# Antibody Fv variants against the cell division suppressor YneA

A loop aspartate stood out in the modelled binding site on YneA, a cell division suppressor from Priestia megaterium: it paired with an arginine from each chain of the starting antibody Fv. All structures and binding outcomes described here were predicted, and none was measured.

Target: MQQFLHSMKHYAIFFAVIAALTYVLTLVLGADKVDLDKYSTVTITKGDTLWELSNKYHNHHHLTTNEFVKWVEDVNDLNSDTAQSLSPGDKLYIPVLKKELHNQVAIEQ

Starting design: VH: QVQLVQSGAEVKKPGASVKVSCKASGYSSTYYAVHWVRQAPGQGLEWMGRISPDINNKKYAPRLQDRVTMTRDTSTSTVYMELSSLRSEDTAVYYCARRKGRYFMYWGQGTTVTVSS VL: DVVMTQSPLSLPVTLGQPASISCKSSQSLLNIHGINKLNWFQQRPGQSPRRLIYEASNRGSGVPDRFSGSGSGTDFTLKISRVEAEDVGVYYCMQTHAPPRTFGQGTRLEIK

Co-folded model of the target and the binder:
């Protein structure tokens, strides 16, 4: 009985690790298969950077800043130069699900 | 499999406008930007601009920005490219293209626009 | 605008032999993430363009492994290890590093 329960704990940890690795893999590949309808958009204002956007939404995504920036550039077809000089009024998809952002938008009003 | 279907060939006079459509068909509409590229007879490719249809975000090539307008109809998964004040050098085949992620890219069949007096 | 210069502009090749196409950009295409924003396209006679290579060296969907891309910064090469009859057409490089996106003049590949 004790040995069986110990083995079950190791299987549960192993499955959790596999699930986490699978989740990370889907994020890395997500730009290729993403349903963008589920993701939030932001409107760019003067002085905004993708780095600042990553920090602003850091509680709403599981990406590093570099992964966030790369995702936004890839998904929105941004050129590298354009990422440094975003035009005010531009709308961009960000790697934040709409449901994750709902309460924050209401709070900031 | 996603397909991009463009509107048919057009013959226009100088000074007129042309509006070319590009409709996504298949399992689902794609959300990625639609790029427009043209090719004059016997010539290379020229990027005209892009539109991100779900968020109506647009960027145009500076050489054409005065004359090109890109619009969309999300209910029909269709984007449009309109070029005004047509000149003979606008005679070309006009292509729409859209990617799905980094790996997949789809092209429309092309729309021949002829501008002649 | 970034100028993309291809050479040669005309490339007659014997079936089964290798082919190589050069593309040079007027500025570096290497972005801050270490990615070269360079694509290669093939246009067969009477057809729409087809992307062969993205990010300088990655093959696109359905592209045979006889096509390979290499290079970094300003100098890029598309190679075909063994030319087949279906490879006849015009090949274009295109940069996505700086707006507007710009193409090379094209290289016409023909079987001699």
């Amino acid at each position: 009985m004790q040995q069986f329960l110990h083995s079950m704990k190791h299987y549960a940890i192993f499955f959790a690790v596999i699930a986490a690795l699978t989740y990370v893999l889907t994020l890395v590949l997500g730009a290729d298969k993403v349903d963008l309808d589920k993701y939030s958009t932001v409107t760019i204002t003067k002085g905004d950077t993708l780095w600042e956007l990553s920090n602003k939404y850091h509680n709403h995504h599981h990406l590093t800043t570099n992964e966030f920036v790369k995702w936004v550039e890839d998904v929105n077809d941004l050129n590298s130069d354009t990422a440094q000089s975003l035009s005010p009024g531009d709308k961009l998809y960000i790697p934040v699900l709409k449901k994750e952002l709902h309460n924050q938008v209401a709070i900031e009003q | 499999q996603v397909q991009l279907v463009q509107s048919g060939a057009e013959v226009k006079k100088p000074g007129a406008s042309v509006k070319v459509s590009c409709k996504a068909s298949g399992y689902s509409s794609t959300y990625y930007a639609v790029h427009w590229v043209r090719q004059a007879p016997g010539q290379g490719l020229e990027w005209m601009g892009r539109i991100s249809p779900d968020i109506n975000n647009k960027k145009y090539a500076p050489r054409l920005q005065d004359r090109v307008t890109m619009t969309r109809d999300t209910s029909t998964s269709t984007v449009y490219m309109e070029l005004s004040s047509l000149r003979s050098e606008d005679t070309a085949v006009y292509y729409c293209a859209r990617r799905k992620g980094r790996y997949f890219m789809y092209w429309g069949q092309g729309t021949t626009v002829t501008v002649s007096s | 605008d970034v100028v993309m210069t291809q050479s040669p502009l005309s490339l007659p090749v014997t079936l089964g032999q290798p082919a190589s196409i050069s593309c040079k950009s007027s500025q570096s295409l290497l972005n801050i993430h270490g990615i070269n924003k360079l694509n290669w396209f093939q246009q067969r006679p009477g057809q729409s363009p087809r992307r062969l290579i993205y990010e300088a060296s990655n093959r696109g969907s359905g592209v045979p492994d006889r096509f390979s891309g290499s290079g970094s910064g300003t100098d890029f090469t598309l190679k075909i290890s063994r030319v087949e009859a279906e490879d006849v057409g015009v090949y274009y490089c295109m940069q996505t590093h700086a707006p507007p996106r710009t193409f090379g003049q094209g290289t016409r590949l023909e079987i001699k």

Heavy- and light-chain residues carry the prefixes H: and L:, and target residues carry none. Numbering is sequential along each chain. Each trial was compared with the template, the best design up to that point.

At the start, the aspartate, D77, formed salt bridges with H:R99 and L:R101 and a hydrogen bond with H:H35. CDR-H2 met the strand spanning D90 to Y93, CDR-L1 and CDR-H3 met the helix bearing K70, E73 and D74, and CDR-L3 lay along N79 and S80.

## Trial 1. H:D54F/H:K59D/L:Q27R

In CDR-H2, H:D54 had hydrogen-bonded to Y93, while H:K59 had bonded to S87 and paired with D90. L:Q27 had no stable contact. Predicted affinity fell, and the complex could not be modelled reliably. Placing an acid near D90 may have turned attraction into repulsion, although that mutation was not tested alone.

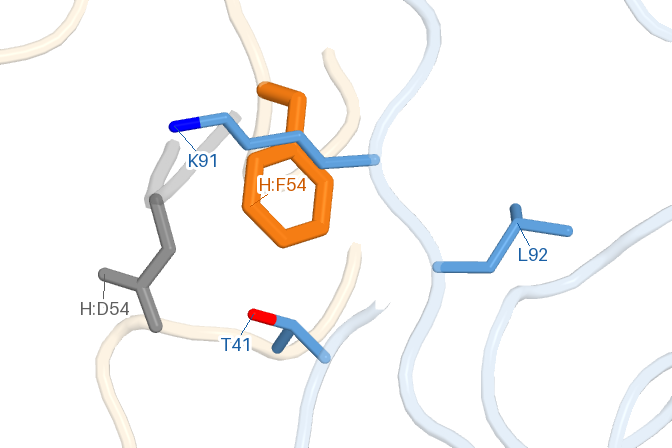
H:D54F near T41, K91 and L92, with the old binder overlaid on the new pose (old side chain gray, new orange, target residues blue). Only one of the repeated predictions is pictured each time, with dashes for its possible hydrogen bonds; the text goes by what most predictions agree on, which may be fewer bonds.

## Trial 2. H:Y31E/H:D54Y

H:Y31 in CDR-H1 had rested against L36 and D37, and H:D54 had bonded to Y93. The predicted effect was negative, with no dependable pose. Glutamate may have been repelled by D37, or tyrosine may have been too bulky at H:54.

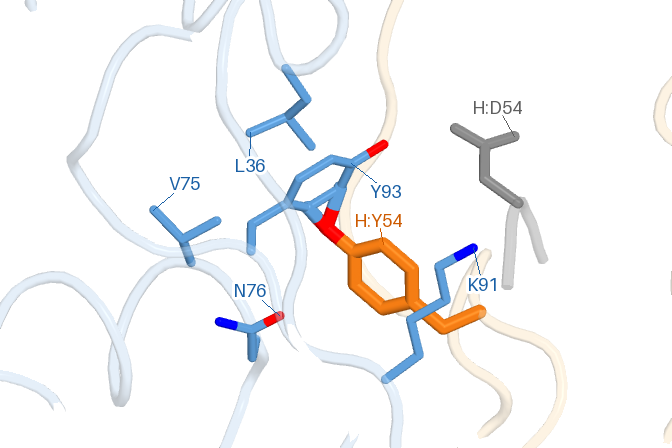
H:D54Y near L36, N76 and Y93, with the old binder overlaid on the new pose.

## Trial 3. H:D54V/H:G101H/L:T96Q

H:D54 had bonded to Y93, whereas H:G101 had only grazed D32, and L:T96 had grazed N79 and S80. Predicted binding was probably reduced. The pose was too uncertain to interpret, though valine could not have supplied a side-chain hydrogen bond.

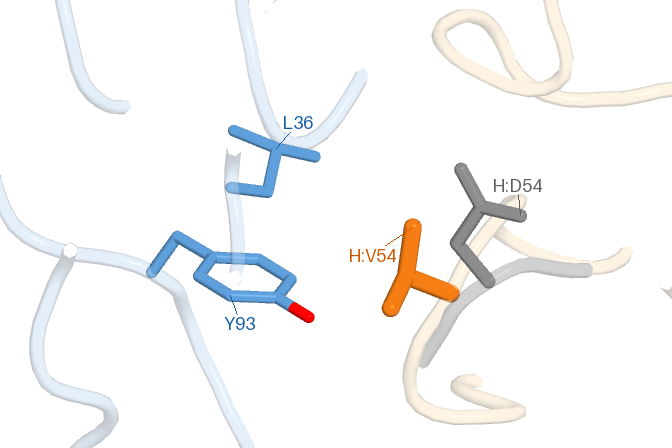
H:D54V near L36 and Y93, with the old binder overlaid on the new pose.

## Trial 4. H:Y32M/H:R50K

H:Y32 had lightly touched several residues, including V34 and V75, and H:R50 had skimmed N76 to L78. Predicted binding was essentially unchanged. Methionine packed against V75 and lysine bonded to the D77 backbone, but these contacts brought no evident net benefit, and the starting design remained the template.

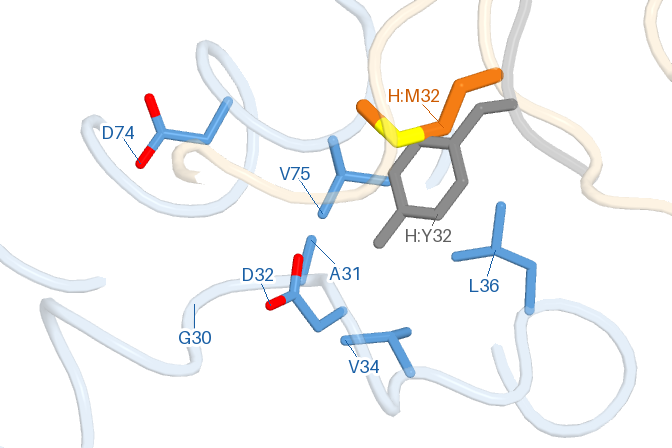
H:Y32M with D32, V34, L36 and V75.

## Trial 5. H:I55D/H:R102H/L:I35D

H:I55 had packed against T41, K91 and Y93, and L:I35 against K70. H:R102 in CDR-H3 lay near K70, with a salt bridge to D74 and a backbone hydrogen bond to D32. Computed binding went down, and no reliable pose emerged. Replacing two hydrophobic contacts with carboxylates, which are costly to bury, was a plausible cause, as was losing the arginine's charge.

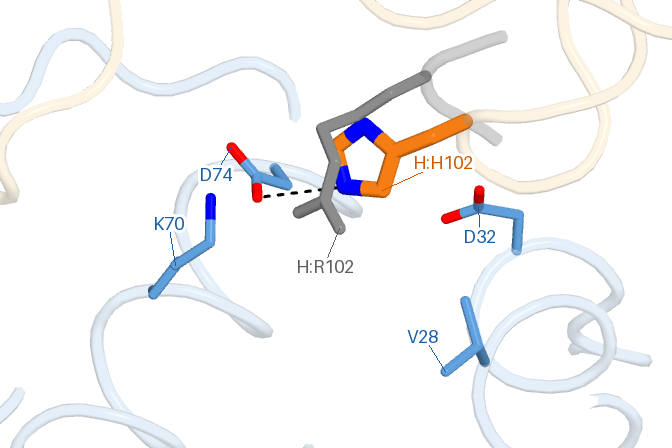
H:R102H with V28, D32, K70 and D74.

## Trial 6. H:S52L/H:R102K/H:M105A

Neither H:S52 in CDR-H2 nor H:M105 in CDR-H3 had a persistent contact, while H:R102 had engaged D32 and D74. Predicted affinity rose, and this variant became the template.

Leucine packed against N76, and lysine kept the backbone bond to D32 without the D74 salt bridge. Nearby, H:R50 gained a salt bridge with D77 and a bond to the N76 backbone. A closer fit around N76 and D77 may have outweighed hydrogen bonds lost at Y93, S87 and S80, but no single mutation could be credited.

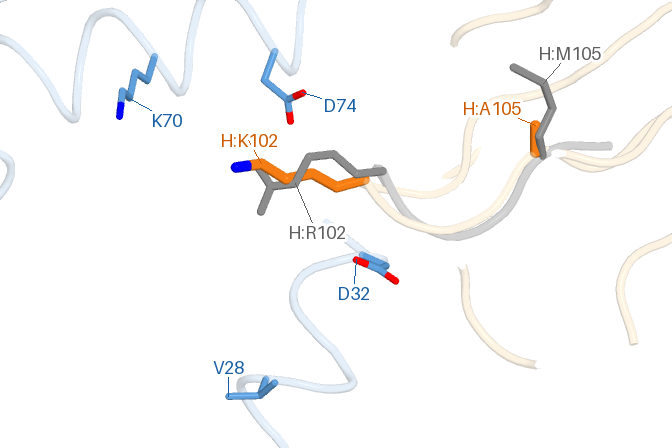
H:R102K/H:M105A with D32, K70 and D74.

## Trial 7. H:N57S/H:K59H

H:N57 had hydrogen-bonded to the K91 backbone, and H:K59 now only brushed S85. The predicted effect was strongly negative. The pose shifted, serine scarcely reached K91, histidine found no stable partner, and H:I55 lost its packing against K91. The shorter side chains may have loosened the hold of CDR-H2 on the strand.

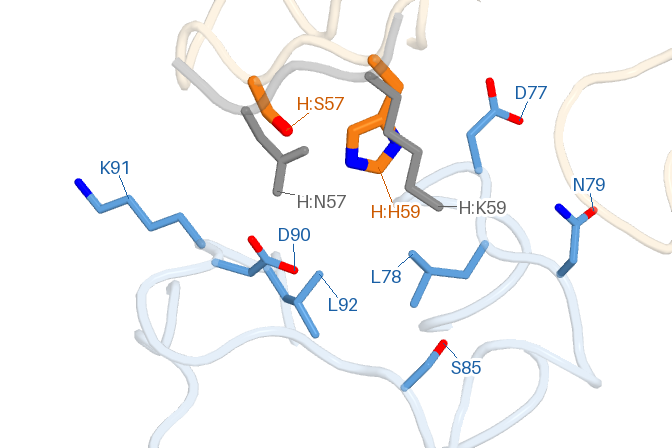
H:N57S/H:K59H with S85, D90, K91 and L92.

## Trial 8. H:S29V/H:Y32W/H:K100R

H:S29 had bonded to D35 and H:K100 had lain against K33, while H:Y32 had no regular partner. Computed binding stayed about level. Tryptophan packed against V34 and V75, valine lost D35, and arginine kept a positive charge beside K33. The gains and losses may have cancelled.

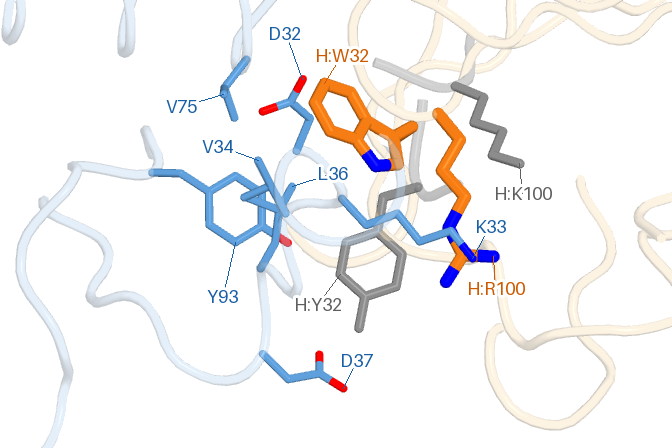
H:Y32W/H:K100R with K33, V34 and V75.

## Trial 9. H:D54N/H:K102D/H:F104S

H:D54 had sat near the like-charged D37, H:K102 had made its backbone bond to D32, and H:F104 had no lasting contact. Predicted affinity hardly moved. Asparagine bonded to Y93, while the new aspartate lay against D74, so one charge repulsion was perhaps exchanged for another.

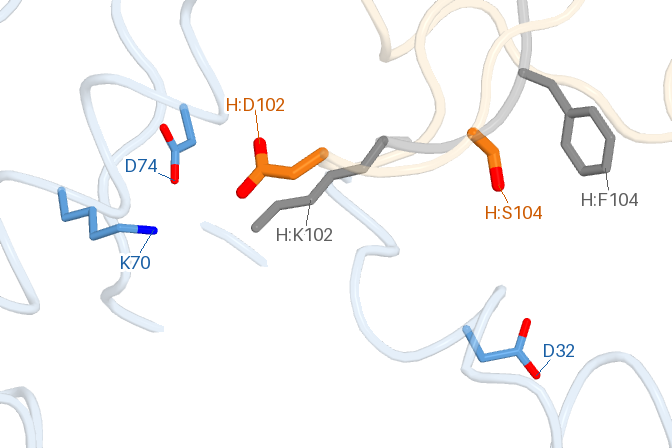
H:K102D/H:F104S with D32, K70 and D74.

## Trial 10. H:N57Q/L:A98N

H:N57 had bonded to the K91 backbone, and L:A98 had just reached N79. The predicted effect was neutral. Glutamine preserved the bond and added packing against D90, suggesting that either amide could serve at H:57. L:N98 made only faint contacts.

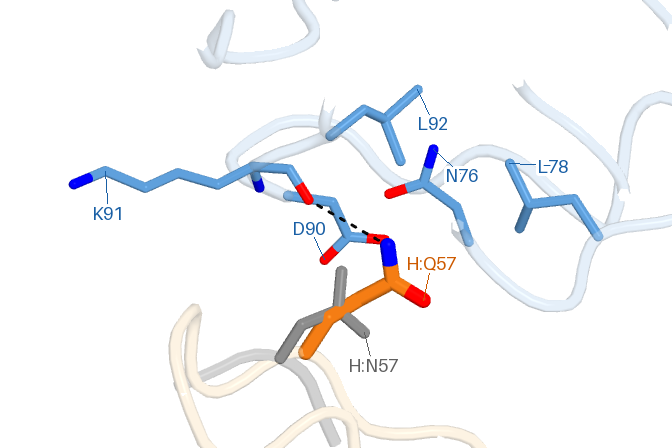
H:N57Q with D90, K91 and L92.

## Trial 11. H:K59L/L:H33R/L:R101K

H:K59 had brushed S85, L:H33 had packed against K70 and bonded to E73, and L:R101 had paired with D77. Predicted binding was reduced. L:R33 and L:K101 formed salt bridges with E73 and D77, respectively, and leucine grazed Q84. However, the pose shifted and L:N31 lost its bond to S80. Matching charges apparently did not compensate for the altered fit.

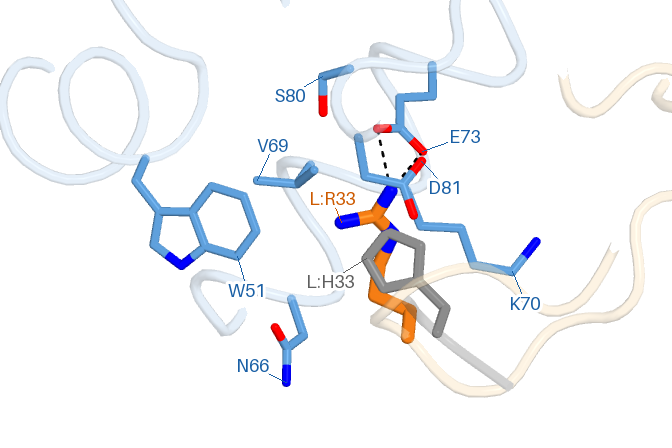
L:H33R with V69, K70 and E73.

## Trial 12. H:L52H/H:Y103K/L:P99S

H:L52 had packed against N76, H:Y103 against D32, and L:P99 against N79. There was no appreciable change in predicted affinity. Histidine kept the N76 packing and bonded to its backbone, while lysine and serine touched the target only lightly. H:R50 lost its grip on N76 and D77, possibly offset by the new histidine's bond and another from H:H35 to D77.

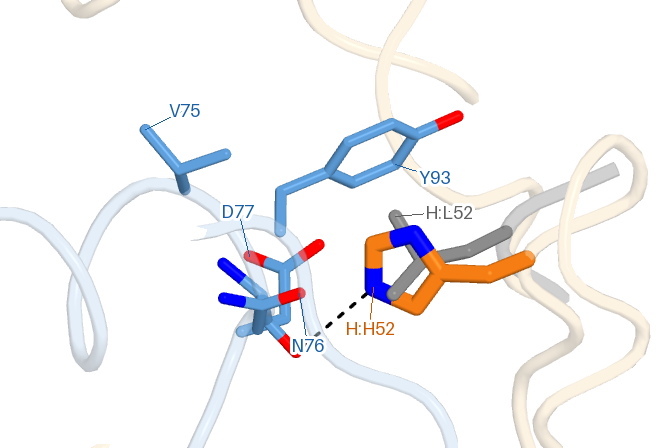
H:L52H with V75, N76 and D77.

## Trial 13. H:Y103K/L:H97F/L:P99S

H:Y103 had rested on D32. In CDR-L3, L:H97 had packed against and bonded to D81, and L:P99 had rested on N79. Computed binding went up, and all three mutations entered the template.

Phenylalanine packed against S80, and its backbone bonded to those of S80 and D81. Serine added a backbone bond to D81, while lysine only grazed D32. Elsewhere, H:H35 bonded to D77 and H:K59 paired with D90. Comparison with trial 12 pointed to L:H97F, perhaps through better main-chain pairing, although that trial also differed at H:52.

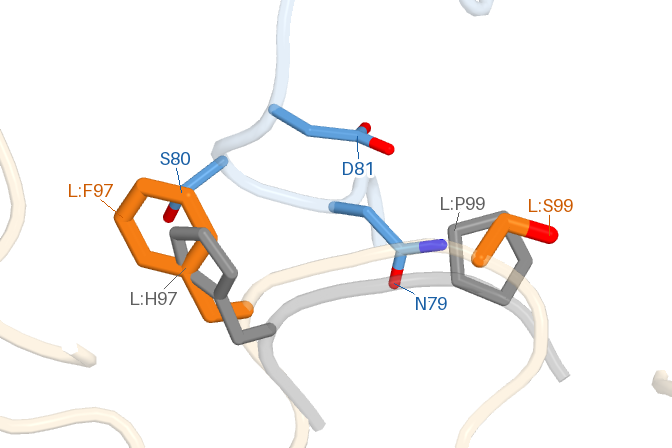
L:H97F/L:P99S with N79, S80 and D81.

## Trial 14. H:A33G/H:K100E/L:T96D

H:A33 had packed against D77, H:K100 had skimmed D32, and L:T96 had skimmed N79 and S80. Predicted binding was about the same. Glutamate formed a salt bridge with K33, and aspartate made a backbone bond to N79. These gains may have been cancelled by the lost alanine packing and by the new negative charge near D77.

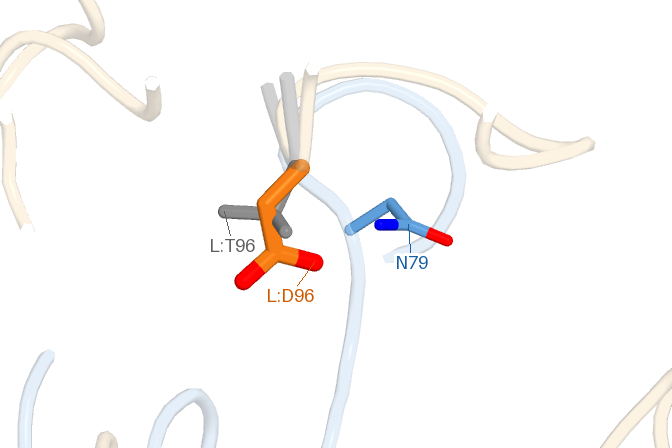
L:T96D with N79.

## Trial 15. H:N57Y/H:K102R

H:N57 had bonded to the K91 backbone, and in this template H:K102 had both contacted D32 and paired with D74. Predicted affinity fell. Tyrosine lay against L78, D90 and L92 without the hydrogen bond, while arginine packed against L27 and V28 and remained near K70. The new packing seemingly failed to replace the polar contacts.

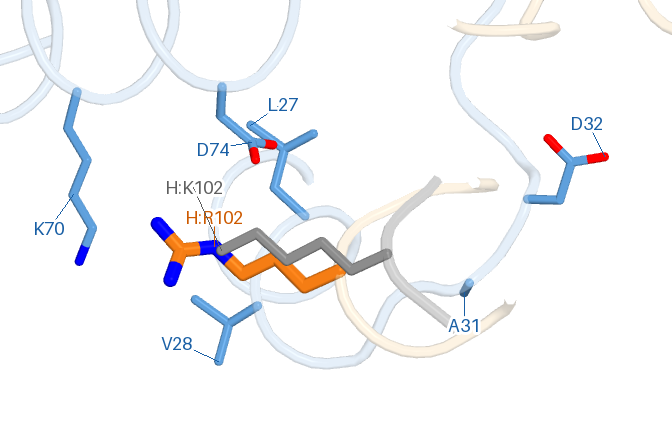
H:K102R with L27, V28, D32, K70 and D74.

## Trial 16. H:D54Y/L:F97Y

H:D54 had lain close to D37, and L:F97 had paired with the backbone of S80 and D81. The predicted effect was negative. Local contacts did not explain this, since H:Y54 bonded to D37 and packed against Y93, and L:Y97 retained the backbone bonds. The cost may have arisen elsewhere, as H:H35 lost its bond to D77 and H:K59 its salt bridge with D90.

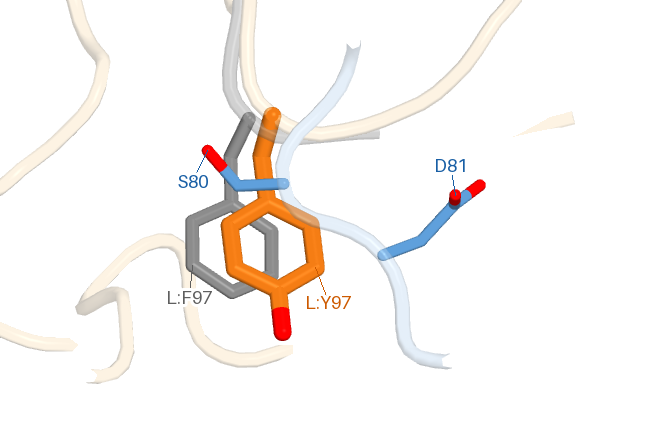
L:F97Y with S80 and D81.

## Trial 17. H:T30P/L:A98L

H:T30 in CDR-H1 had no stable contact, and L:A98 had packed against D81. Predicted binding was slightly improved, and both mutations were carried forward. Proline likewise found no partner, leucine stayed against D81, and L:T96 gained a backbone bond to N79. A small adjustment of CDR-L3 may have helped, though other polar contacts were lost.

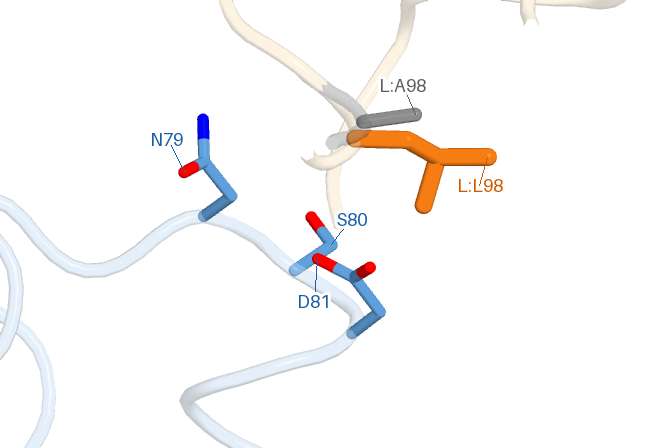
L:A98L with N79, S80 and D81.

## Trial 18. H:P30T/L:T96D

H:P30, here returned to threonine, had no lasting contact, and L:T96 had bonded to N79 through its backbone. Predicted affinity rose, making this variant the template. Contacts at both positions stayed the same, but L:S99 gained packing against N79 and L:R101 a hydrogen bond to it. The aspartate may have helped organize CDR-L3, although it had brought no net gain alongside different mutations in trial 14.

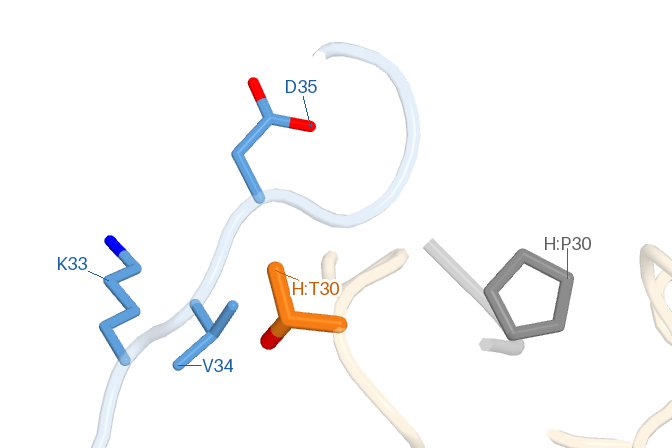
H:P30T near K33, V34 and D35, with the old binder overlaid on the new pose.

## Trial 19. H:T30S/H:D54E/L:L98A

H:T30 had no regular partner, H:D54 had sat near D37, and L:L98 had packed against D81. Computed binding held roughly steady, and the template was kept. Serine bonded to D37, glutamate grazed Y93, and alanine only brushed N79 and D81. New CDR-H1 contacts may have balanced those lost at N79 and D74.

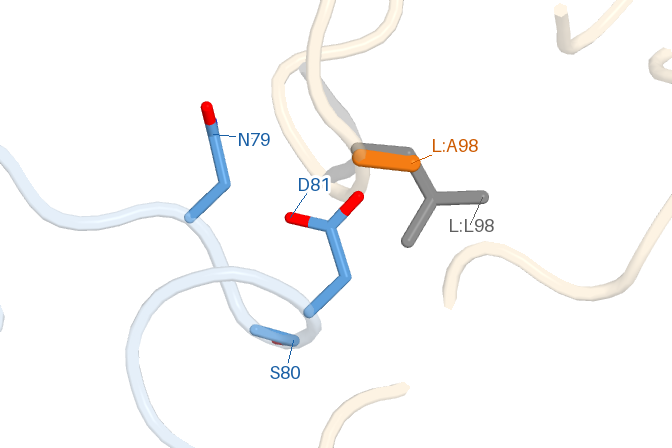
L:L98A with N79, S80 and D81.

## The resulting design and the target's preferences

The best design was that of trial 18, with a confidently modelled interface and predicted binding far above that of the start. It carried H:S52L/H:R102K/H:Y103K/H:M105A and L:T96D/L:H97F/L:A98L/L:P99S.

Final design: VH: QVQLVQSGAEVKKPGASVKVSCKASGYSSTYYAVHWVRQAPGQGLEWMGRILPDINNKKYAPRLQDRVTMTRDTSTSTVYMELSSLRSEDTAVYYCARRKGKKFAYWGQGTTVTVSS VL: DVVMTQSPLSLPVTLGQPASISCKSSQSLLNIHGINKLNWFQQRPGQSPRRLIYEASNRGSGVPDRFSGSGSGTDFTLKISRVEAEDVGVYYCMQDFLSPRTFGQGTRLEIK

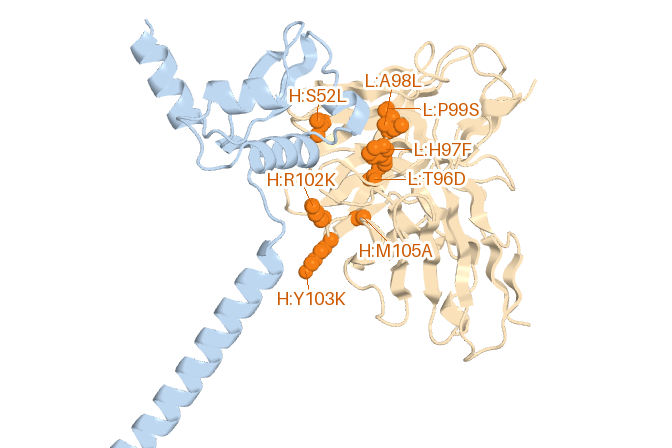
The whole final complex, with the target pale blue, the binder pale orange and side chains that differ from the start as orange spheres.

The predictions favored a binder that surrounded D77 with positive charges at H:R50 and L:R101, a hydrogen-bonding H:H35 and a small H:A33, with H:L52 packed against neighboring N76. They also favored a CDR-L3 whose backbone bonded to N79, S80 and D81, achieved here with aspartate, phenylalanine, leucine and serine at L:96 to L:99.

On the strand, the preferred arrangement was a hydrophobic H:I55 against K91 to Y93 and an amide at H:57 reaching the K91 backbone. On the helix, L:H33 and L:I35 packed against K70, L:H33 bonded to E73, and H:R99 and H:K102 engaged D74. Added CDR-H1 packing against V34 or V75 brought no evident gain.

Because mutations were always combined, the liabilities remained inferences. The predictions disfavored variants that placed aromatic or hydrophobic residues at H:54, removed the amide at H:57, replaced H:K59, or put acids at the hydrophobic contacts H:I55 and L:I35.